# Mutating a nanobody against a PRD domain-containing protein

The target was a PRD domain-containing protein from Propionibacteriaceae.

Target sequence: MFSQIFDIIEAEYGGPLERESMNVARFVTHLRYFFVRAHTGAQLADDTSTLLAAIRVAHPRADRCARRVRDVLEMRLDQPITEEETAYLTLHIARLSQPGRLT

Starting nanobody, numbered sequentially: QVQLQESGGGLVQAGGSLRLSCAASGSGITILWADWDRQAPGKQRELVATIYLGGTADYADSVKGRFTISRDNAKNTVYLQMNSLKPEDTAVYYCNAFILTGTGSGNDYWGQGTQVTVSS

A model of the two together, with the target as the first chain:
């Protein structure tokens, strides 16, 4: 599952992810948290209108990428993914594109 | 410009407690998401806790049951309550937040860290 997700992100951004980086490690950790919520029927479902608006203005490329990743996750989990979970996925993907911030 | 400032670190005996704060400066801001990370000497930085806009939280297995992340939106501050501290919890603790400034856009911000030292 993670390999397919990374392939989608690498295709969107036109290059390989540095798999040993802190940004990838944070992304994987956030995905694991999501998988636990999905497995236990506890997906985030609060009102996300403010979060979505901020993300769409700030990270339109990550939003497109997140929708493609969401489609794969919905197939693999055989359940819909909420808009709130998709919004946080967008932010996780946007953070992957921020190299060297913690030096 | 928005800045994040961690505070509340220090030296504490094993079994003790500390409360870290991460305060966001600026007017008209909203913290949409926040994380606490830590980095021990010679180790990679690891995610410790996350709080979402609606107040739901996630924790690393190593701290679950001992640490609690919370937020006070009126003060634009995120907290990490650390109980039952162990020497393994010794690290620099960093906050990270996605913050809305003004209308319709947000950005990521990072603090500079606060040292926590737990003596055995």
């Amino acid at each position: 599952m993670f390999s397919q997700i990374f392939d989608i992100i690498e295709a969107e951004y036109g290059g390989p992810l540095e798999r040993e980086s802190m940004n990838v490690a944070r992304f994987v950790t956030h995905l694991r948290y999501f998988f636990v919520r999905a497995h236990t029927g506890a997906q985030l479902a609060d009102d996300t209108s403010t979060l979505l608006a901020a993300i769409r203005v700030a990270h339109p490329r990550a939003d497109r990428c997140a929708r493609r990743v969401r489609d794969v996750l919905e197939m693999r989990l055989d359940q819909p993914i909420t808009e709130e979970e998709t919004a946080y996925l967008t932010l996780h993907i946007a953070r992957l594109s921020q190299p060297g911030r913690l030096t | 410009q928005v800045q994040l400032q961690e505070s509340g670190g220090g030296l504490v005996q094993a079994g003790g407690s500390l409360r870290l704060s991460c305060a966001a400066s600026g007017s008209g801001i909203t913290i949409l998401w926040a994380d606490w990370d830590r980095q021990a000497p010679g180790k990679q930085r690891e995610l410790v806790a996350t709080i979402y806009l609606g107040g739901t939280a996630d924790y690393a297995d190593s701290v679950k049951g001992r640490f609690t992340i919370s937020r006070d939106n009126a003060k634009n501050t995120v907290y990490l309550q650390m109980n039952s501290l162990k020497p393994e919890d010794t690290a620099v603790y960093y906050c990270n937040a996605f913050i809305l400034t003004g209308t319709g856009s947000g950005n990521d911000y990072w603090g500079q860290g606060t040292q926590v030292t737990v003596s055995s």

All structures and binding outcomes here were computed, and none was measured.

## Round 1: glycine 54 to serine

This CDR2 variant's predicted binding paralleled that of the parent, the best design so far. Serine rested against the target's Asp46, which glycine had only grazed, but the binder's Asn96 lost its hydrogen bond to target Arg26. The starting design remained the parent.

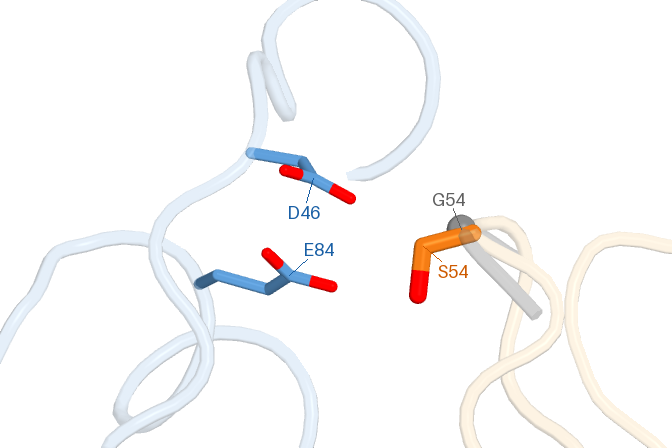
Glycine 54 to serine near target Asp46 and Glu84, with the old residue gray, the new one orange and the target blue. Each close-up shows one of several predicted models, with close polar atoms joined by dashes; the description keeps to bonds found in a majority of the models.

## Round 2: leucine 32 to proline, glycine 104 to asparagine

This variant was predicted to bind about as favorably as the parent, which was retained. In CDR1, proline preserved leucine's contact with target Leu51. In CDR3, asparagine merely skimmed the target, as glycine had.

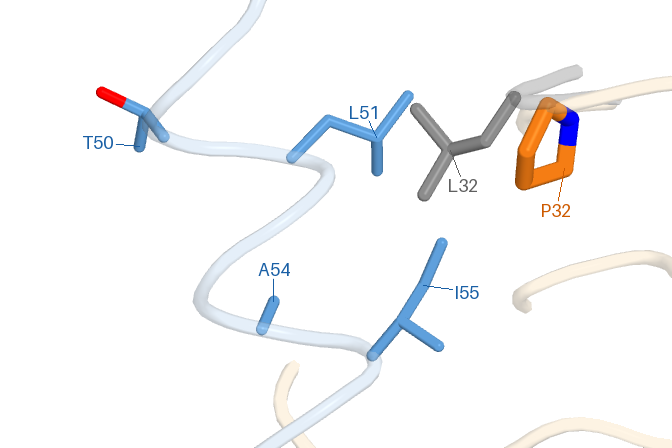
Leucine 32 to proline near target Leu51, Ala54 and Ile55.

## Round 3: threonine 50 to histidine

With this CDR2 mutation, predicted association was disfavored relative to the parent, and it was dropped. Threonine had lain against target His30. The variant could not be placed reliably, so crowding by the rigid histidine ring is only a possible explanation.

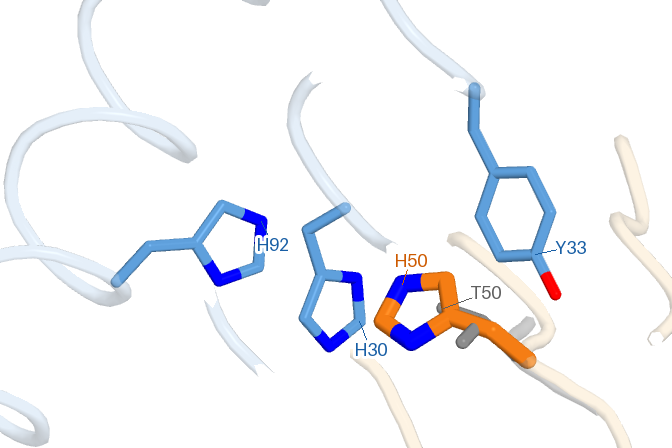
Threonine 50 to histidine near target His30, Tyr33 and His92.

## Round 4: leucine 32 to valine

This CDR1 mutation left predicted affinity essentially unaltered and was not kept. Valine leaned on target Ile55 instead of Leu51, while the binder's Leu100 picked up Leu51. One hydrophobic arrangement apparently stood in for another.

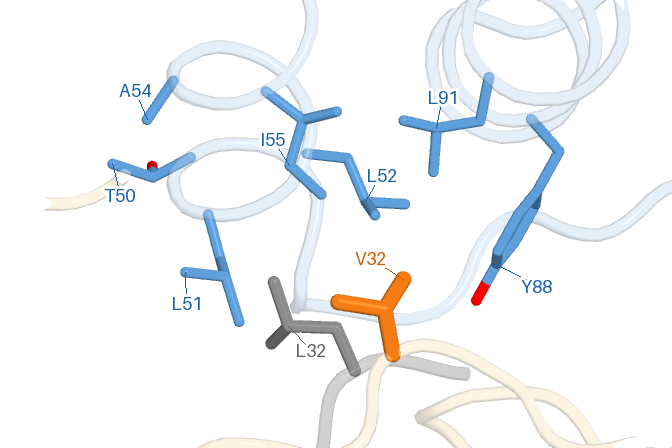
Leucine 32 to valine near target Leu51, Ile55, Tyr88 and Leu91.

## Round 5: aspartate 58 to lysine, serine 105 to glutamate

The modelled interface bound far worse, and the pair was discarded. In CDR2, Asp58 had touched target Tyr33 and formed a salt bridge with Arg37, whereas CDR3's Ser105 had no stable contact. Placing a positive lysine beside arginine is the likelier cause, but the mutations were not separated and no dependable pose emerged.

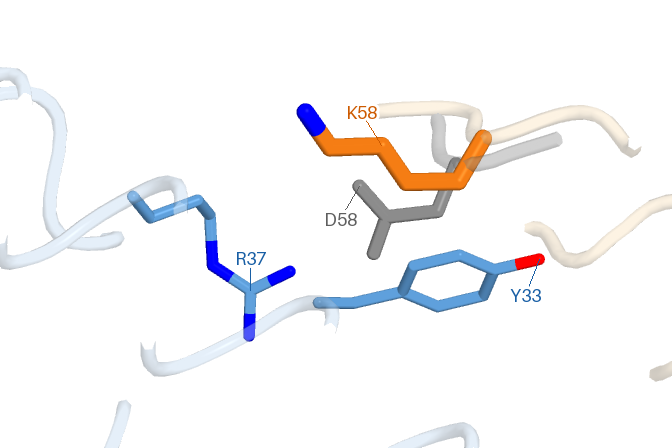
Aspartate 58 to lysine near target Tyr33 and Arg37.

## Round 6: threonine 50 to isoleucine, leucine 100 to methionine, glycine 104 to aspartate, serine 105 to glutamine

Predicted binding roughly matched the parent's, so none was kept. In CDR2, Ile50 retained target His30 and added Tyr33. In CDR3, Gln105 reached target Ala58, but Met100 gave up Ala54 and Asp104 found no lasting partner. Gains and losses may have cancelled.

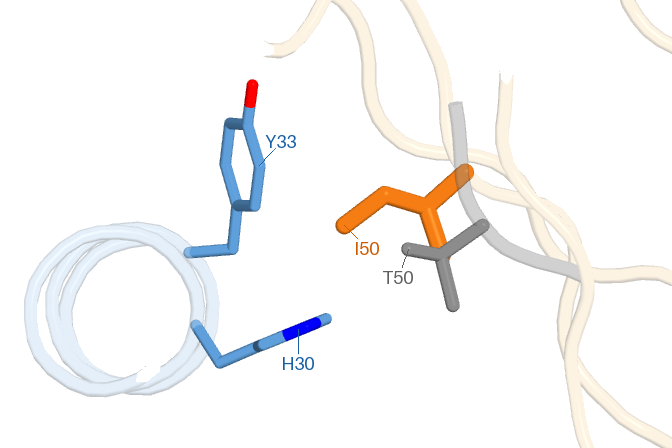
Threonine 50 to isoleucine near target His30 and Tyr33.

## Round 7: leucine 100 to isoleucine, glycine 106 to valine

This CDR3 variant was predicted to bind more favorably, and it became the parent. Where glycine had hardly reached the target, Val106 nestled against its Ile55, Ala58 and His59, with a backbone hydrogen bond to His59. Ile100 touched target Ala54 more lightly than leucine had. Covering a largely nonpolar helix face with valine plausibly helped, although neither mutation was tried alone.

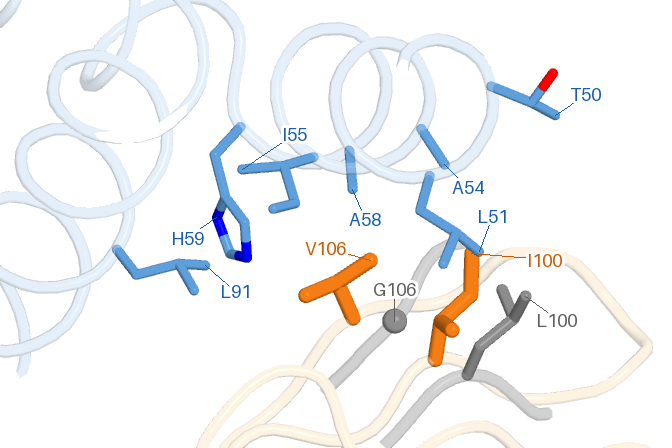
Glycine 106 to valine and leucine 100 to isoleucine near target Ala54, Ile55, Ala58 and His59.

## Round 8: tyrosine 59 to isoleucine, valine 106 to tryptophan

Computed association was less favorable than the parent's, and both were dropped. CDR2 position 59 only brushed target Tyr33 with either residue. Trp106 kept target Ile55 and His59 and reached Leu91, but lost Ala58. The large ring may have fitted the helix less well, though its effect was not isolated.

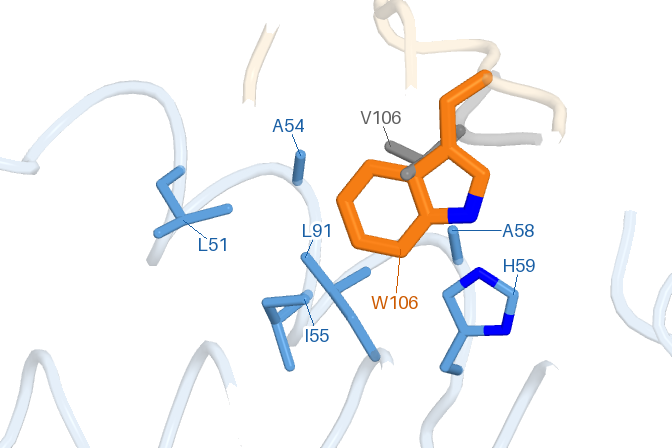
Valine 106 to tryptophan near target Ile55, Ala58, His59 and Leu91.

## Round 9: tryptophan 33 to serine, aspartate 35 to serine, glycine 54 to tryptophan, tyrosine 59 to lysine

Together these mutations increased predicted affinity, and all were carried forward. In CDR1, Ser33 kept target Tyr88 but surrendered tryptophan's contacts with His30, Leu91 and His92. Binder Ser35 held target Arg26 by a hydrogen bond in place of a salt bridge.

In CDR2, Trp54 lay against target Asp46, where glycine had made a backbone hydrogen bond, and Lys59 gained a backbone hydrogen bond to target Tyr33. No single mutation can take the credit.

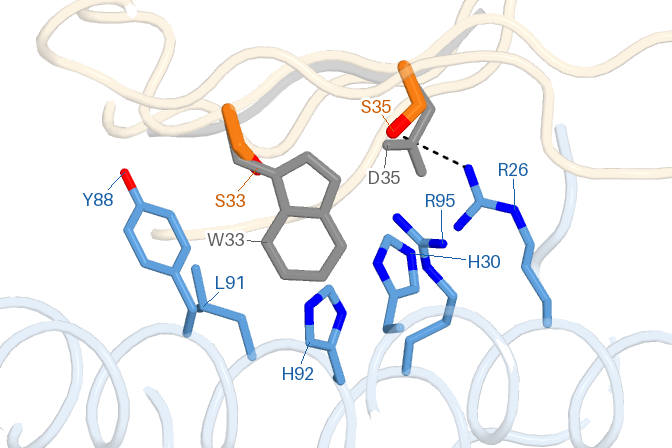
Tryptophan 33 to serine and aspartate 35 to serine near target Arg26, Tyr88, His92 and Arg95.

## Round 10: leucine 32 to aspartate, leucine 53 to tryptophan

This interface was predicted to bind far worse, so the parent stayed. Asp32 touched target Tyr88 but lost leucine's backbone hydrogen bond to it and its contact with Leu51. In CDR2, Trp53 added contacts with target Thr48 and Leu51. A charge beside a hydrophobic patch was probably costly, though tryptophan's bulk may also have mattered.

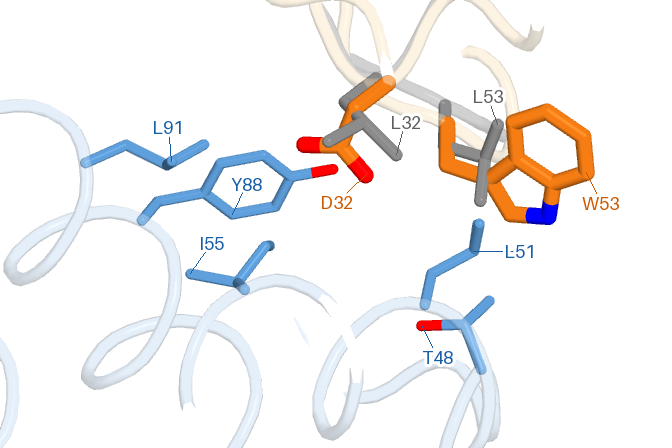
Leucine 32 to aspartate and leucine 53 to tryptophan near target Thr48, Leu51 and Tyr88.

## Round 11: tyrosine 52 to isoleucine

This CDR2 variant underperformed the parent in predicted binding and was set aside. Isoleucine still met target Leu44 and Tyr88, but lost tyrosine's packing and hydrogen bond with Arg37. Backbone hydrogen bonds from binder Leu32 and Leu53 to target Tyr88 also vanished. Tyrosine's reach and hydroxyl seem to have supported this region.

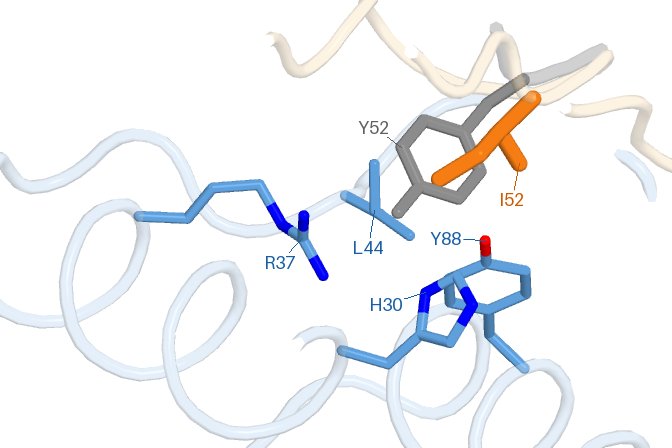
Tyrosine 52 to isoleucine near target Arg37, Leu44 and Tyr88.

## Round 12: leucine 32 to isoleucine, tyrosine 52 to lysine, phenylalanine 98 to valine, isoleucine 100 to valine

This variant was computed to bind far less favorably, and it was discarded. It put a positive charge where Tyr52 had met target Arg37, and shrank CDR3's Phe98, which had covered target Leu91 and Arg95. Either could have hurt, but without a trustworthy pose the cause stayed unresolved.

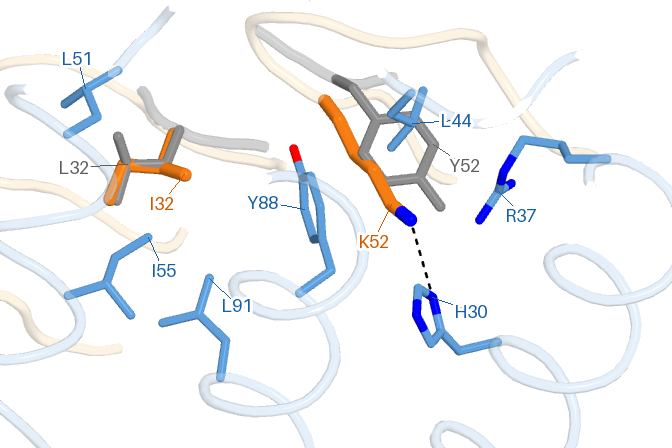
Tyrosine 52 to lysine and leucine 32 to isoleucine near target Arg37, Leu44, Leu51 and Tyr88.

## Round 13: isoleucine 100 to arginine, glycine 104 to histidine

With this CDR3 pair, predicted association was strongly disfavored, and neither was kept. Ile100 had rested on target Ala54, which Gly104 just brushed. That nonpolar surface offers arginine no charge partner, but the variant's placement was too uncertain to confirm this explanation.

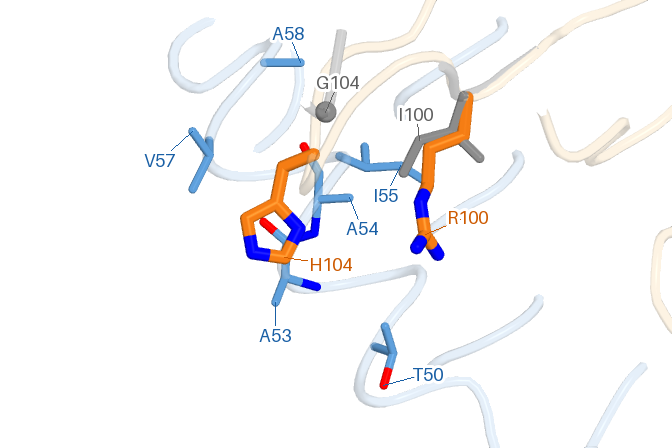
Glycine 104 to histidine and isoleucine 100 to arginine, overlaid on the parent's pose near target Ala54, Val57 and Ala58.

## Round 14: serine 35 to aspartate

This CDR1 reversion did not appreciably alter predicted affinity, so serine stayed. Aspartate replaced serine's hydrogen bond to target Arg26 with salt bridges to Arg26 and Arg95 and a hydrogen bond to His30. The cost of stripping water from a charge may have offset these interactions.

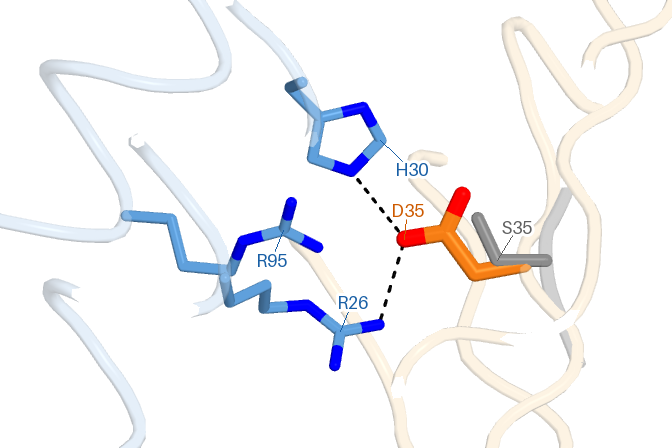
Serine 35 to aspartate near target Arg26, His30 and Arg95.

## Round 15: glycine 104 to lysine

The modelled interface bound far worse, and the mutation was dropped. Glycine had skimmed target Ala54, whereas lysine settled on Val57, and binder Val106 lost its packing against target His59. Since asparagine and aspartate had been tolerated in earlier combinations, lysine's length or positive charge may have disturbed CDR3.

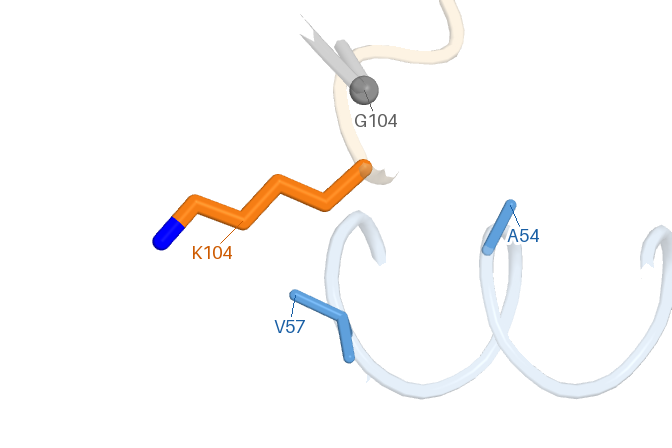
Glycine 104 to lysine near target Ala54 and Val57.

## Round 16: serine 33 to leucine

This CDR1 variant outperformed the parent in predicted binding and replaced it. Like serine, leucine contacted target Tyr88. The new contacts lay nearby: binder Leu32 gained target Ile55 and Leu91, and binder Leu53 gained target Thr48. Leucine may have helped its neighbors settle onto the hydrophobic surface.

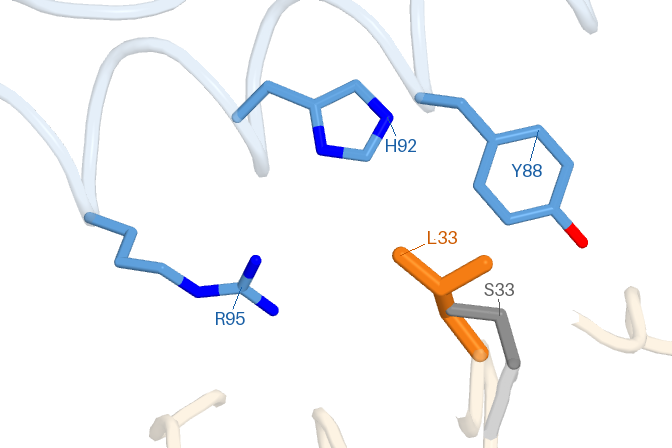
Serine 33 to leucine near target Tyr88, His92 and Arg95.

## Round 17: phenylalanine 98 to asparagine, isoleucine 100 to phenylalanine

This CDR3 variant was predicted to bind about as favorably as the parent and was not adopted. Asn98 kept target Leu91 and exchanged packing on Arg95 for a hydrogen bond. Phe100 sat more firmly on target Ala54, while binder Leu32 lost target Leu91, suggesting an even trade.

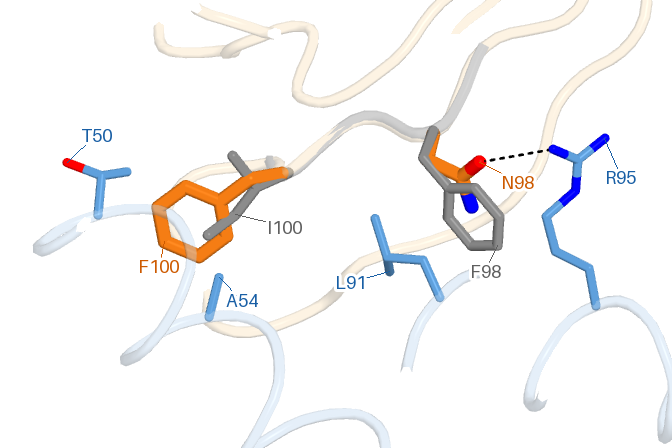
Phenylalanine 98 to asparagine and isoleucine 100 to phenylalanine near target Ala54, Leu91 and Arg95.

## Round 18: leucine 33 to serine, aspartate 58 to leucine, isoleucine 100 to methionine, valine 106 to serine

Predicted association was heavily disfavored relative to the parent, which stayed. The binder shifted, with Ser33 leaving target Tyr88 for Leu91 and Arg95, and Met100 only grazing the target. Leu58 lacked the salt bridge to target Arg37, and Ser106 hydrogen-bonded to target His59 without valine's packing. Several losses probably combined.

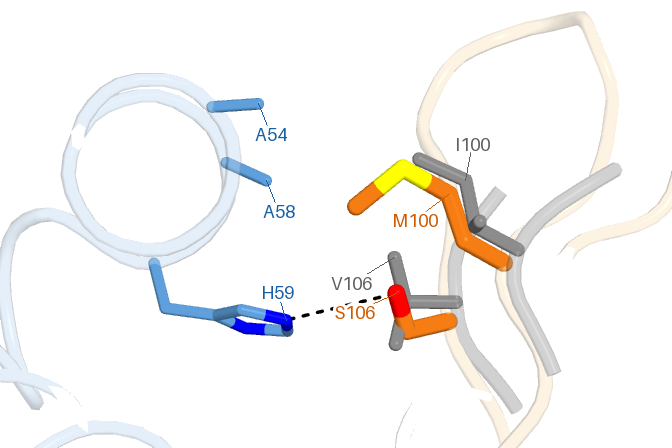
Valine 106 to serine and isoleucine 100 to methionine near target Ala54, Ala58 and His59, with the parent overlaid on the new pose.

## Round 19: isoleucine 100 to histidine

This CDR3 mutation left predicted affinity about the same and was not kept. Histidine pressed against target Ala54, which isoleucine had scarcely reached, suggesting that this contact contributed little.

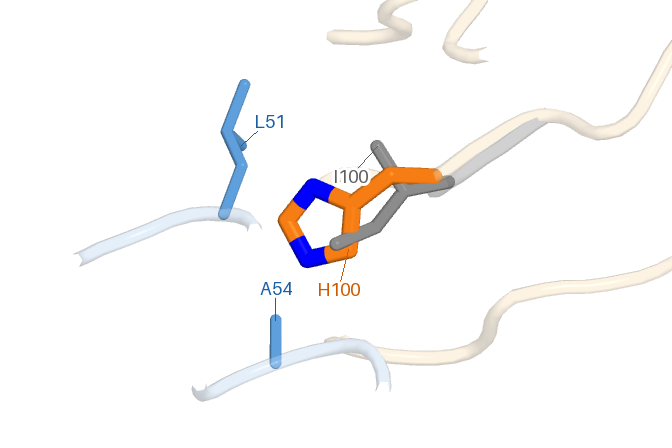
Isoleucine 100 to histidine near target Leu51 and Ala54.

## What the predictions favor

The best design came from round 16 and was predicted to bind far better than the start, with a confidently modelled interface. Its new residues were Leu33, Ser35, Trp54, Lys59, Ile100 and Val106.

Final sequence: QVQLQESGGGLVQAGGSLRLSCAASGSGITILLASWDRQAPGKQRELVATIYLWGTADKADSVKGRFTISRDNAKNTVYLQMNSLKPEDTAVYYCNAFIITGTGSVNDYWGQGTQVTVSS

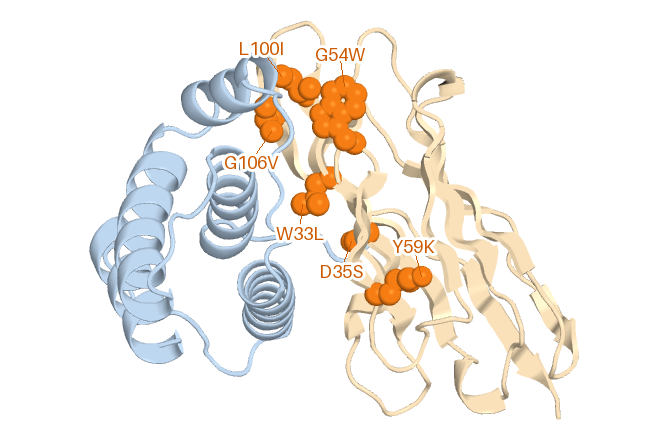
The final complex, with the target pale blue, the binder pale orange and the mutated side chains as orange spheres.

The predictions favor moderately sized hydrophobic side chains on the target's helices: binder Leu32 against Leu51, Ile55 and Leu91, binder Leu33 against Tyr88, and binder Val106 against Ala58 and His59. Of these, only leucine 33 showed a gain in isolation, relative to serine.

They also favor polar partners for the target's arginines, especially binder Tyr52 and Asp58 around Arg37. Binder Asp37, Asn96 and Asp108 engaged target Arg26 or Arg95 but were never varied. Binder position 35 accepted serine or aspartate, and position 100 tolerated several uncharged residues.

On the binder, the predictions argue against histidine at 50, isoleucine at 52 and lysine at 104. With less certainty, because the mutations came in groups, they also discourage aspartate at 32, positive charges at 52, 58 or 100, and tryptophan or serine at 106.